Side-chain changes in a minibinder against a Legionella hydrolase

The target is an alpha/beta hydrolase family protein from Legionella spiritensis. Its binding site combines a strand available for backbone pairing, a helical surface rich in alanine and serine, and loops bearing several aspartates.

The target sequence, which may be one domain of the protein, is: MKKKAVLVIAPIMPDSSEMAGIAASLSFLTPFCDLELLDPLTVIDQSLPDTAYYEAWQQQIADYSGQYDAFIGFAFGGVILQQCFSVLENYSRPVLLLSAPTFADETLSRTLRQVVTCCEADQLEQGLSLLYRHVYHPNPQPFSDWSSLDRPDAKKRMITGLRRVLATDSSAIVRSTTHPHLHLIGACSDLVNANNVIPPATGKLVIVPKASMRVLQDNPSFCKPLIQEVLCGET

The starting design is an 85-residue minibinder: MLSLRLSPEARRVIHRGLRRLSDRASELGGELEVGLRIPSPEDAYAKLRFTLGGRTYRIRADLDERSLEEAIREMERIREEVARR

In silico complex, binder last:
């Protein structure tokens, strides 16, 4: 049986190598899917104005729609996919969003601006700690050793990436799109929740019980059958 | 179980190698798109797109130190080719 080719667009991370943790959480799909993870901060020039930036992504997603059978977007990766629904509608590819804000509400904006401020003030580790405390909430944040980061590059990645999230509002697109998609958000998540997500007009928004923003890592037994059904059609 | 490629040691090799690739791409005046392809839990590799001089070059590297070093050398050869034009 031919495996489906699935493109996974990763969240904003201080280093591309952090995708290894996402790869681990998705390994249950490898019997059914040929997975490719993509670091979105390395694809389109982050210095572009918002309109040009998302036009470039739309062109890129059109090219990918000829190569891949389905798309997954984690957080910022899901922000990108929401901005690309006008293109995705042409190709009938399944789309899965994981903890992707549709817009930055007051609470999300306040937190992300604090992280950006820390990074701008050369307090990278403090900014990352603040961000991951919220990403893991209500669970304890694990220890992270960031001593191997290229600090100038990591700061640039975090600042430019998070500012993009702060400036992006996909509400009109998500309300109007007919493209079916599944969106999973954590019941306990304090960054991405019902206050900043617009439910799919076609498809489902599913609240994952007992989960932080990290829905797949926190409640895999709940998430896995839903994800497998969308991507593989098995149930 | 879980893939041996995702052990702490494997993660350190990937982290160091990708950082070196990214640093080298920048030193050569280019940009590097970074992806990971996972056809199975036991078989993962880097799928890289190196853009220099307005052209994009595709590079595959297995997730070991030798293959990642070879990817660096391939970028250097591309720089030489672009410089001759």
């Amino acid at each position: 049986m031919k495996k489906k080719a699935v493109l996974v667009i990763a969240p904003i991370m201080p280093d591309s190598s952090e995708m290894a943790g996402i790869a681990a959480s998705l390994s249950f799909l490898t019997p059914f899917c040929d997975l490719e993870l993509l670091d979105p901060l390395t694809v389109i020039d982050q210095s572009l104005p918002d309109t040009a930036y998302y036009e470039a992504w739309q062109q890129q997603i059109a090219d990918y729609s000829g190569q891949y059978d389905a798309f997954i977007g984690f957080a910022f990766g899901g922000v990108i996919l929401q901005q690309c629904f006008s293109v995705l509608e042409n190709y009938s590819r399944p789309v899965l969003l994981l903890s992707a804000p549709t817009f930055a509400d007051e609470t999300l904006s306040r937190t992300l601006r604090q992280v950006v401020t820390c990074c701008e003030a050369d307090q990278l580790e403090q900014g990352l700690s603040l961000l991951y405390r919220h990403v893991y909430h209500p669970n304890p944040q694990p220890f992270s050793d960031w001593s191997s980061l290229d600090r100038p590059d990591a700061k640039k990645r975090m600042i430019t990436g998070l500012r993009r999230v702060l400036a992006t509002d996909s509400s009109a697109i998500v309300r109007s799109t007919t493209h079916p998609h599944l969106h999973l958000i954590g019941a306990c998540s304090d960054l991405v929740n019902a206050n900043n997500v617009i439910p799919p007009a076609t498809g489902k928004l599913v609240i994952v019980p007992k989960a932080s923003m990290r829905v797949l890592q926190d409640n895999p037994s709940f998430c896995k059958p839903l994800i497998q059904e969308v991507l593989c059609g098995e149930t | 179980m879980l893939s041996l490629r995702l052990s702490p040691e494997a993660r350190r090799v990937i982290h160091r190698g990708l950082r070196r690739l990214s640093d080298r791409a920048s030193e050569l005046g280019g940009e590097l798109e970074v992806g990971l392809r996972i056809p199975s839990p036991e078989d993962a590799y880097a799928k890289l797109r190196f853009t220099l001089g307005g052209r994009t070059y595709r590079i595959r590297a297995d997730l070991d130190e030798r293959s990642l070093e070879e990817a660096i050398r391939e970028m250097e050869r591309i720089r030489e080719e672009v410089a001759r034009r």

All structures and binding effects described here are computed rather than measured. In the starting model, binder Val34, Leu36 and Ile38 pair through their backbones with target Asp39, Leu37 and Leu35, while the binder's first helix lies against target Asp15, Ser17 and Ala20. Each variant is made from, and compared with, the working design, meaning the best so far.

Introducing H15S/I38K greatly decreases predicted affinity. Binder His15, in the first helix, originally hydrogen-bonds to target Asp15 and Ser17, and the binder's loop residue Ile38 rests against target Ala23 and Leu37. The variant cannot be placed reliably, so a short serine and a charge on a nonpolar patch are only plausible causes.

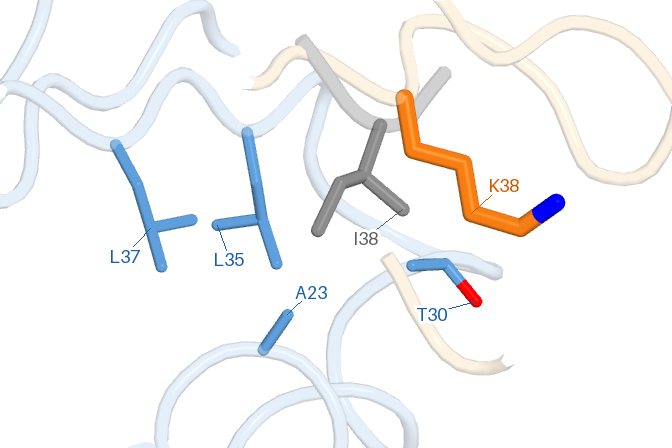
I38K, overlaid on the earlier design's pose near target Ala23 and Leu37, with the old side chain gray, the new one orange and target residues blue. Each close-up shows one of several predicted models, with close polar atoms joined by dashes; the discussion ignores those that don't recur across predictions.

In the modelled complex, L18F/I38A is a strongly affinity-reducing pair of changes. Binder Leu18 only grazes target Ser16 and Ser17, and again the variant has no dependable pose. Phenylalanine may crowd the helix contact, or alanine may leave too little nonpolar surface at position 38.

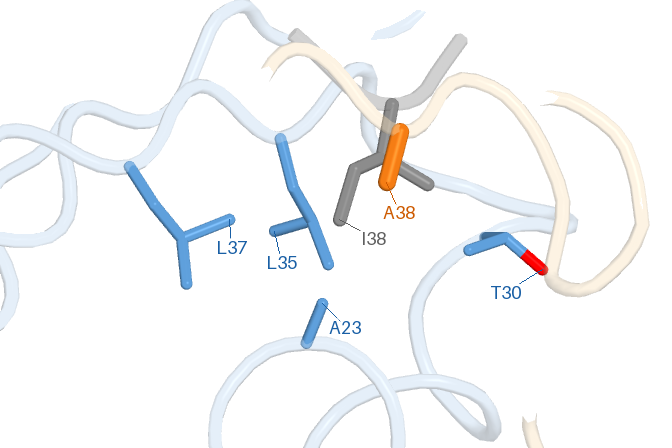
I38A beside target Ala23, Thr30, Leu35 and Leu37.

H15R/I38V is a probable large improvement. Binder Arg15 forms salt bridges with target Asp15 and Glu18, hydrogen-bonds to Ser148 and the Asp145 backbone, and lies against Leu149. Binder Val38 keeps the backbone pairing but gives up isoleucine's packing. A long, positive side chain spanning these acidic regions is the likelier source of the gain, although the changes are not separated. Both enter the working design.

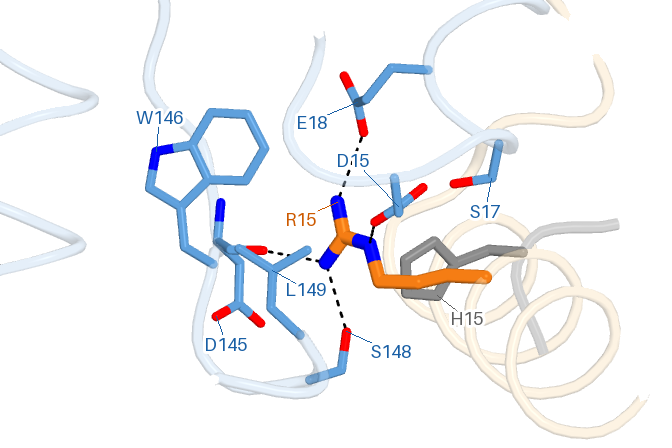
H15R among target Asp15, Glu18, Asp145, Ser148 and Leu149.

L2R/R15Y, in the binder's opening loop and first helix, greatly weakens predicted binding. Tyr15 still touches target Asp15, Ser148 and Leu149, but lacks arginine's salt bridges and hydrogen bonds, suggesting that bulk alone is insufficient. Binder Arg2 also loses leucine's marginal contact with target Ala24.

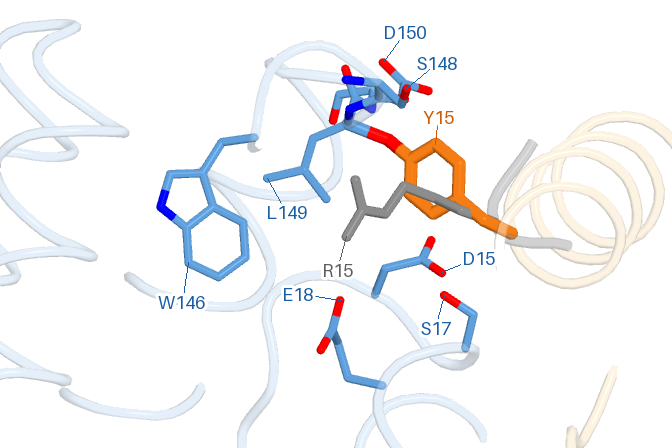
R15Y near target Asp15, Ser17, Ser148 and Leu149.

The E33D/V34Q variant is expected to bind much less strongly. In the binder's first strand, the shorter Asp33 retains contact with target Val43 but not Leu38. Binder Gln34 keeps the backbone bonds and adds a hydrogen bond to target Ser16, while binder Arg15 loses its bond to target Asp145. These modest shifts do not readily explain so large a loss.

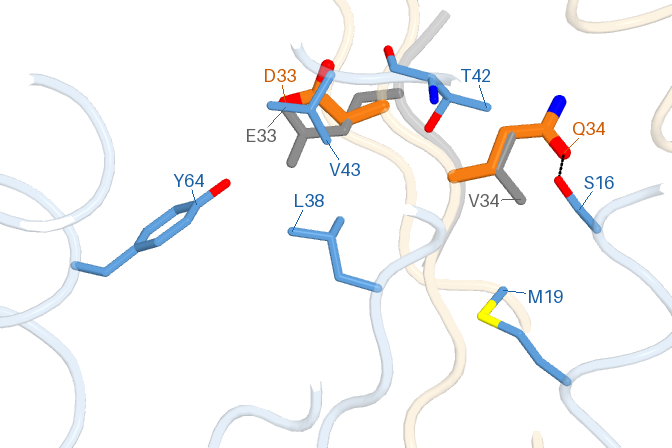
E33D/V34Q with target Ser16, Leu38, Thr42 and Val43.

The computed outcome of S7V/E33G is an improvement. Binder Ser7 has no stable partner, whereas Val7 settles against target Ala20 and Gly21, small residues that plausibly leave room for a compact nonpolar group. Binder Gly33 gives up packing against target Leu38 and Val43, and binder Ile14 gains contact with target Ser17 and Ala20. A better-seated helix may explain the gain, but neither change is isolated. Both are carried forward.

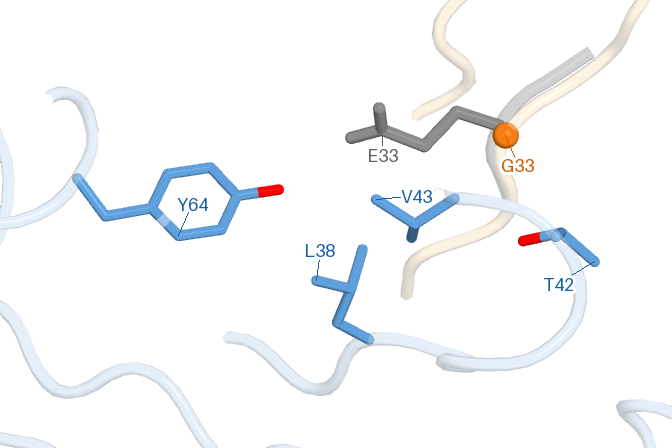
E33G beside target Leu38, Thr42 and Val43.

Introducing A10L/E31R lowers predicted affinity. Binder Leu10 meets target Ala20 more fully than alanine does, and Arg31, unlike the unengaged glutamate, hydrogen-bonds to the backbone of target Thr42 and Val43. However, binder Ile14, Arg15 and Arg19 each lose some packing, so the new contacts may come at the expense of the helix's fit.

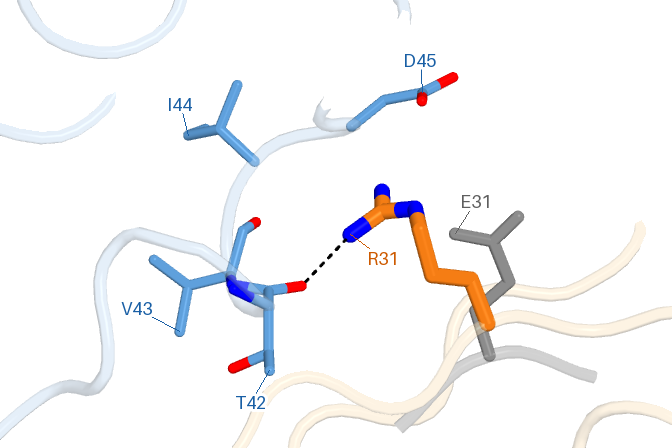
E31R near target Thr42, Val43 and Asp45.

For the modelled complex, R11N/R49Q is strongly affinity-reducing. Binder Arg11 lies against target Ser17 and forms a salt bridge with Glu18, which the short, neutral asparagine cannot replace. Position 49, in the binder's second strand, is peripheral with either residue. Binder Leu4 and Val7 also lose packing, consistent with a loosening of the amino-terminal region.

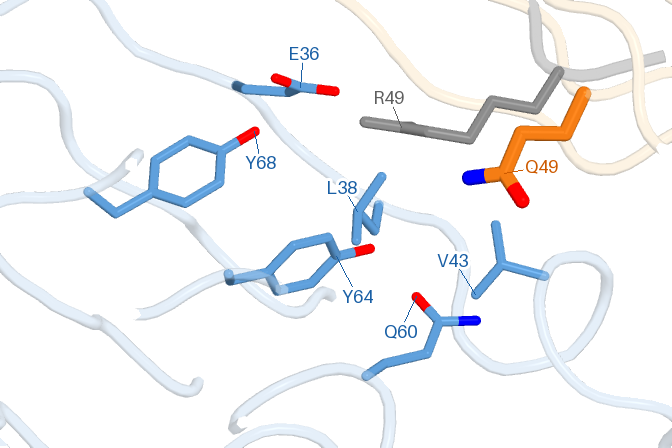
R49Q near target Leu38, Val43, Gln60 and Tyr64.

I14L/E31R probably makes little difference, and the working design stays. Binder Leu14 covers target Ser17 and Ala20 just as isoleucine does, suggesting that either shape fits. Binder Arg31 reaches the backbone of target Val43 without evident benefit.

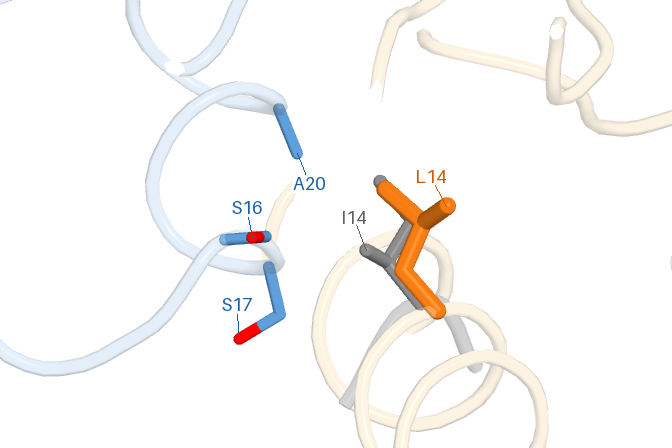
I14L against target Ser16, Ser17 and Ala20.

R11N/E31R, in the binder's first helix and first strand, weakens predicted binding. The salt bridge to target Glu18 again disappears, binder Val7 and Ile14 lose their packing against target Ala20, and binder Arg31 merely brushes target Thr42 and Val43. Both variants containing R11N fare worse, which points to a role for Arg11 without isolating it.

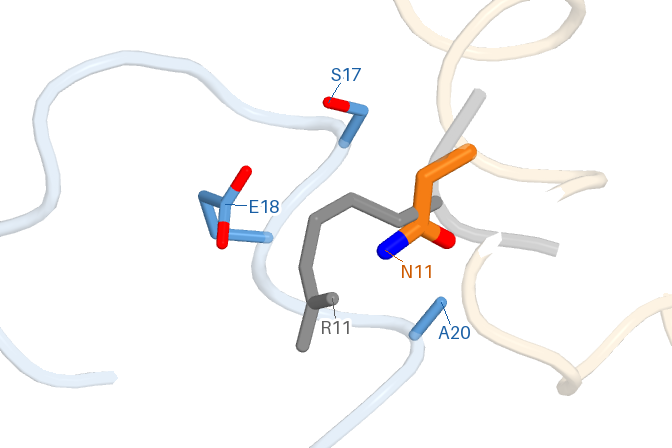
R11N beside target Ser17, Glu18 and Ala20.

The R15I/L32I variant is predicted to bind far less strongly. Binder Ile15 touches target Asp15 and Ser17, but makes no polar bonds and no longer reaches Ser148 or Leu149. Binder position 32 skims target Thr42 with either residue, so the missing arginine is the likelier cause.

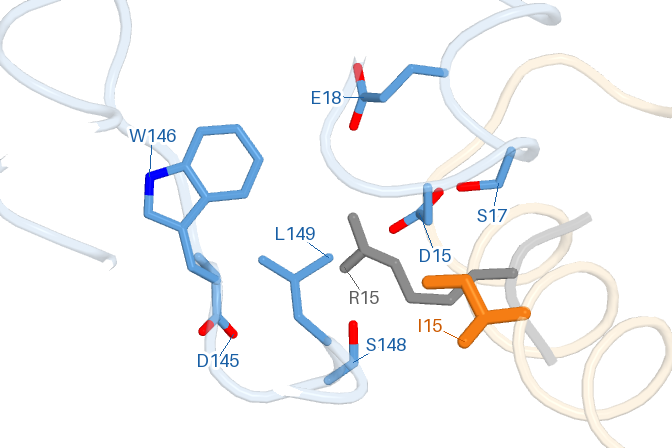
R15I with target Asp15, Ser17, Ser148 and Leu149.

The computed outcome of A10M/R15G is a large loss. Binder Gly15 retains only a faint contact with target Ser17 in place of arginine's network, and Met10 engages target Ala20 no better than alanine. Aromatic, aliphatic and minimal replacements for Arg15 have all accompanied large losses, suggesting that both its reach and its polar tip matter.

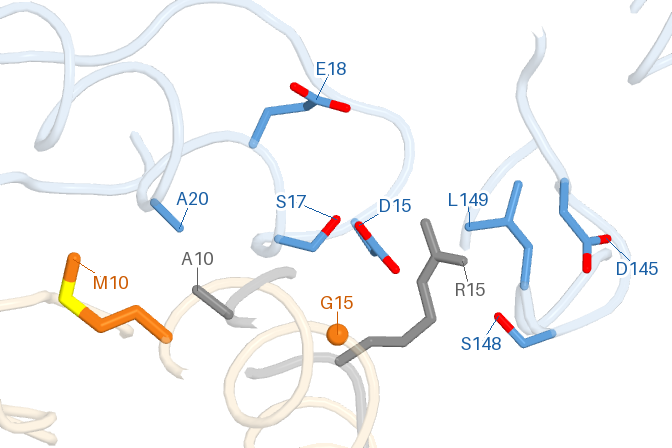
A10M/R15G near target Asp15, Ser17, Ala20 and Ser148.

Introducing G33L/P39Y leaves predicted affinity about the same. Binder Leu33 restores packing against target Leu38 and Val43, while Tyr39 replaces a weakly engaged loop proline and makes a backbone hydrogen bond to target Thr30. The added contacts bring no clear gain, and neither change is kept.

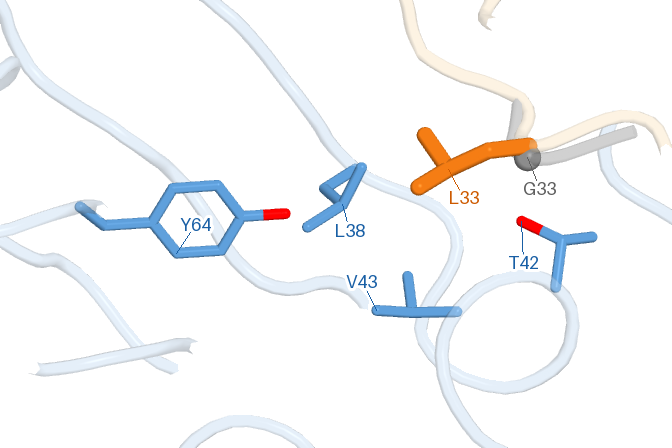
G33L beside target Leu38, Thr42 and Val43.

In the modelled complex, K47E/L52V is roughly affinity-neutral and is not adopted. Reversing the charge of binder Lys47 replaces its salt bridge to target Glu36 with a close approach of like charges. Binder Arg37 then pairs with that glutamate, which may compensate. Binder position 52 has no persistent target contact in either form.

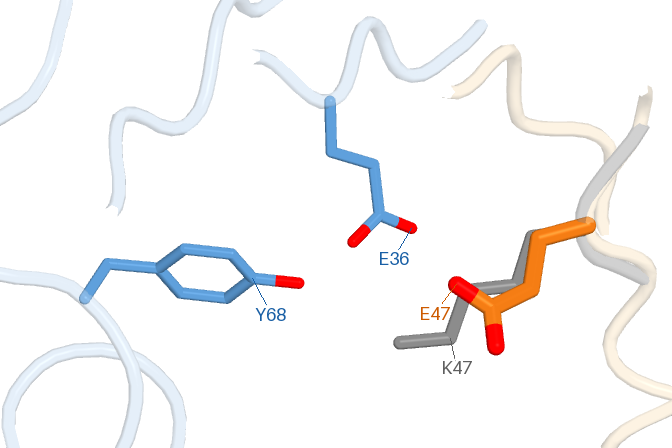
K47E near target Glu36 and Tyr68.

L36I/K47E is probably neutral as well, leaving the working design in place. Binder Ile36 preserves the backbone pairing with target Leu37 but loses leucine's contact with target Met19, and binder Glu47 hardly meets target Glu36. Since no replacement salt bridge appears here, the one made by Lys47 seems dispensable.

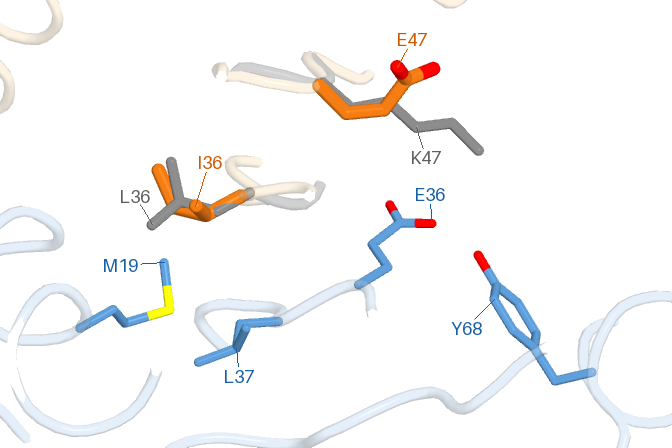
L36I/K47E with target Met19, Glu36 and Leu37.

L4E/V34T, in the binder's opening loop and first strand, sharply weakens predicted binding. Binder Leu4 covers target Ala23 and Ala24, whereas Glu4 finds no lasting contact, as might be expected of a charge facing methyl groups. Binder Thr34 retains the backbone bonds, but its packing shifts from target Thr42 to Ser16. Either loss of nonpolar character could contribute.

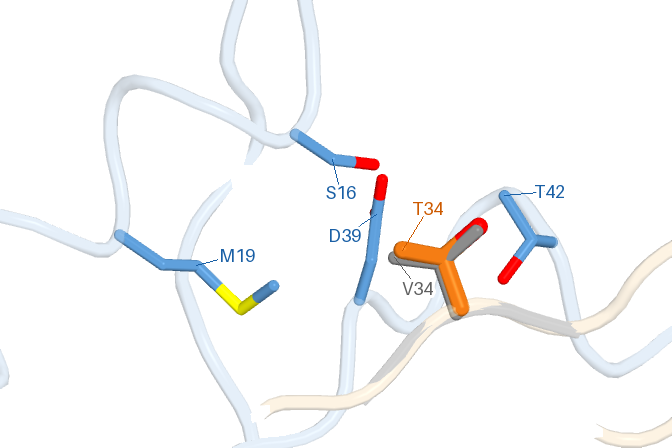
V34T among target Ser16, Met19, Asp39 and Thr42.

The best design overall carries S7V/H15R/E33G/I38V. Its interface is modelled with confidence, and it is predicted to bind far better than the starting design.

Its sequence is: MLSLRLVPEARRVIRRGLRRLSDRASELGGELGVGLRVPSPEDAYAKLRFTLGGRTYRIRADLDERSLEEAIREMERIREEVARR

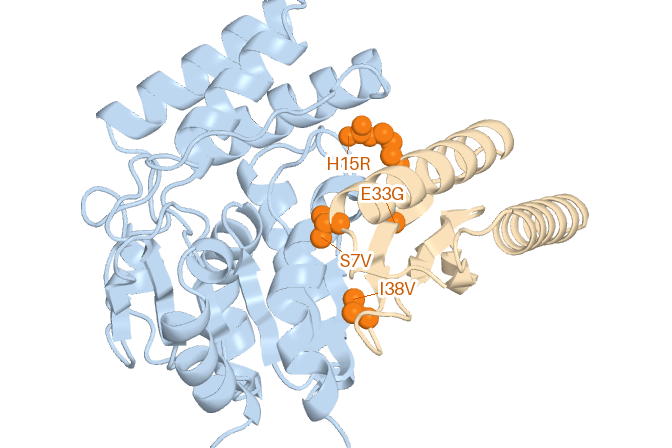
The final complex, with the target pale blue, the binder pale orange and side chains that differ from the start as orange spheres.

The predictions favor a binder that pairs its backbone with the target's strand through positions 34, 36 and 38 and lays a helix alongside. On that helix they favor arginine at 15, linking target Asp15 to the Ser148 loop, and arginine at 11, facing target Glu18. Nonpolar side chains at binder positions 4, 7 and 14 suit the surface around target Ala20, Ala23 and Ala24. Valine is favored at binder positions 34 and 38, while either leucine or isoleucine appears acceptable at 14 and 36, and positions 39 and 47 seem permissive.

The changes to avoid are replacing Arg11 or Arg15, placing a charge at binder position 4 or 38, trimming 38 to alanine, and making 34 polar. Extra contacts from binder positions 31 and 33 show no predicted reward. Because every variant combines two changes, these preferences are inferences, firmest where different variants agree, as they do for Arg15.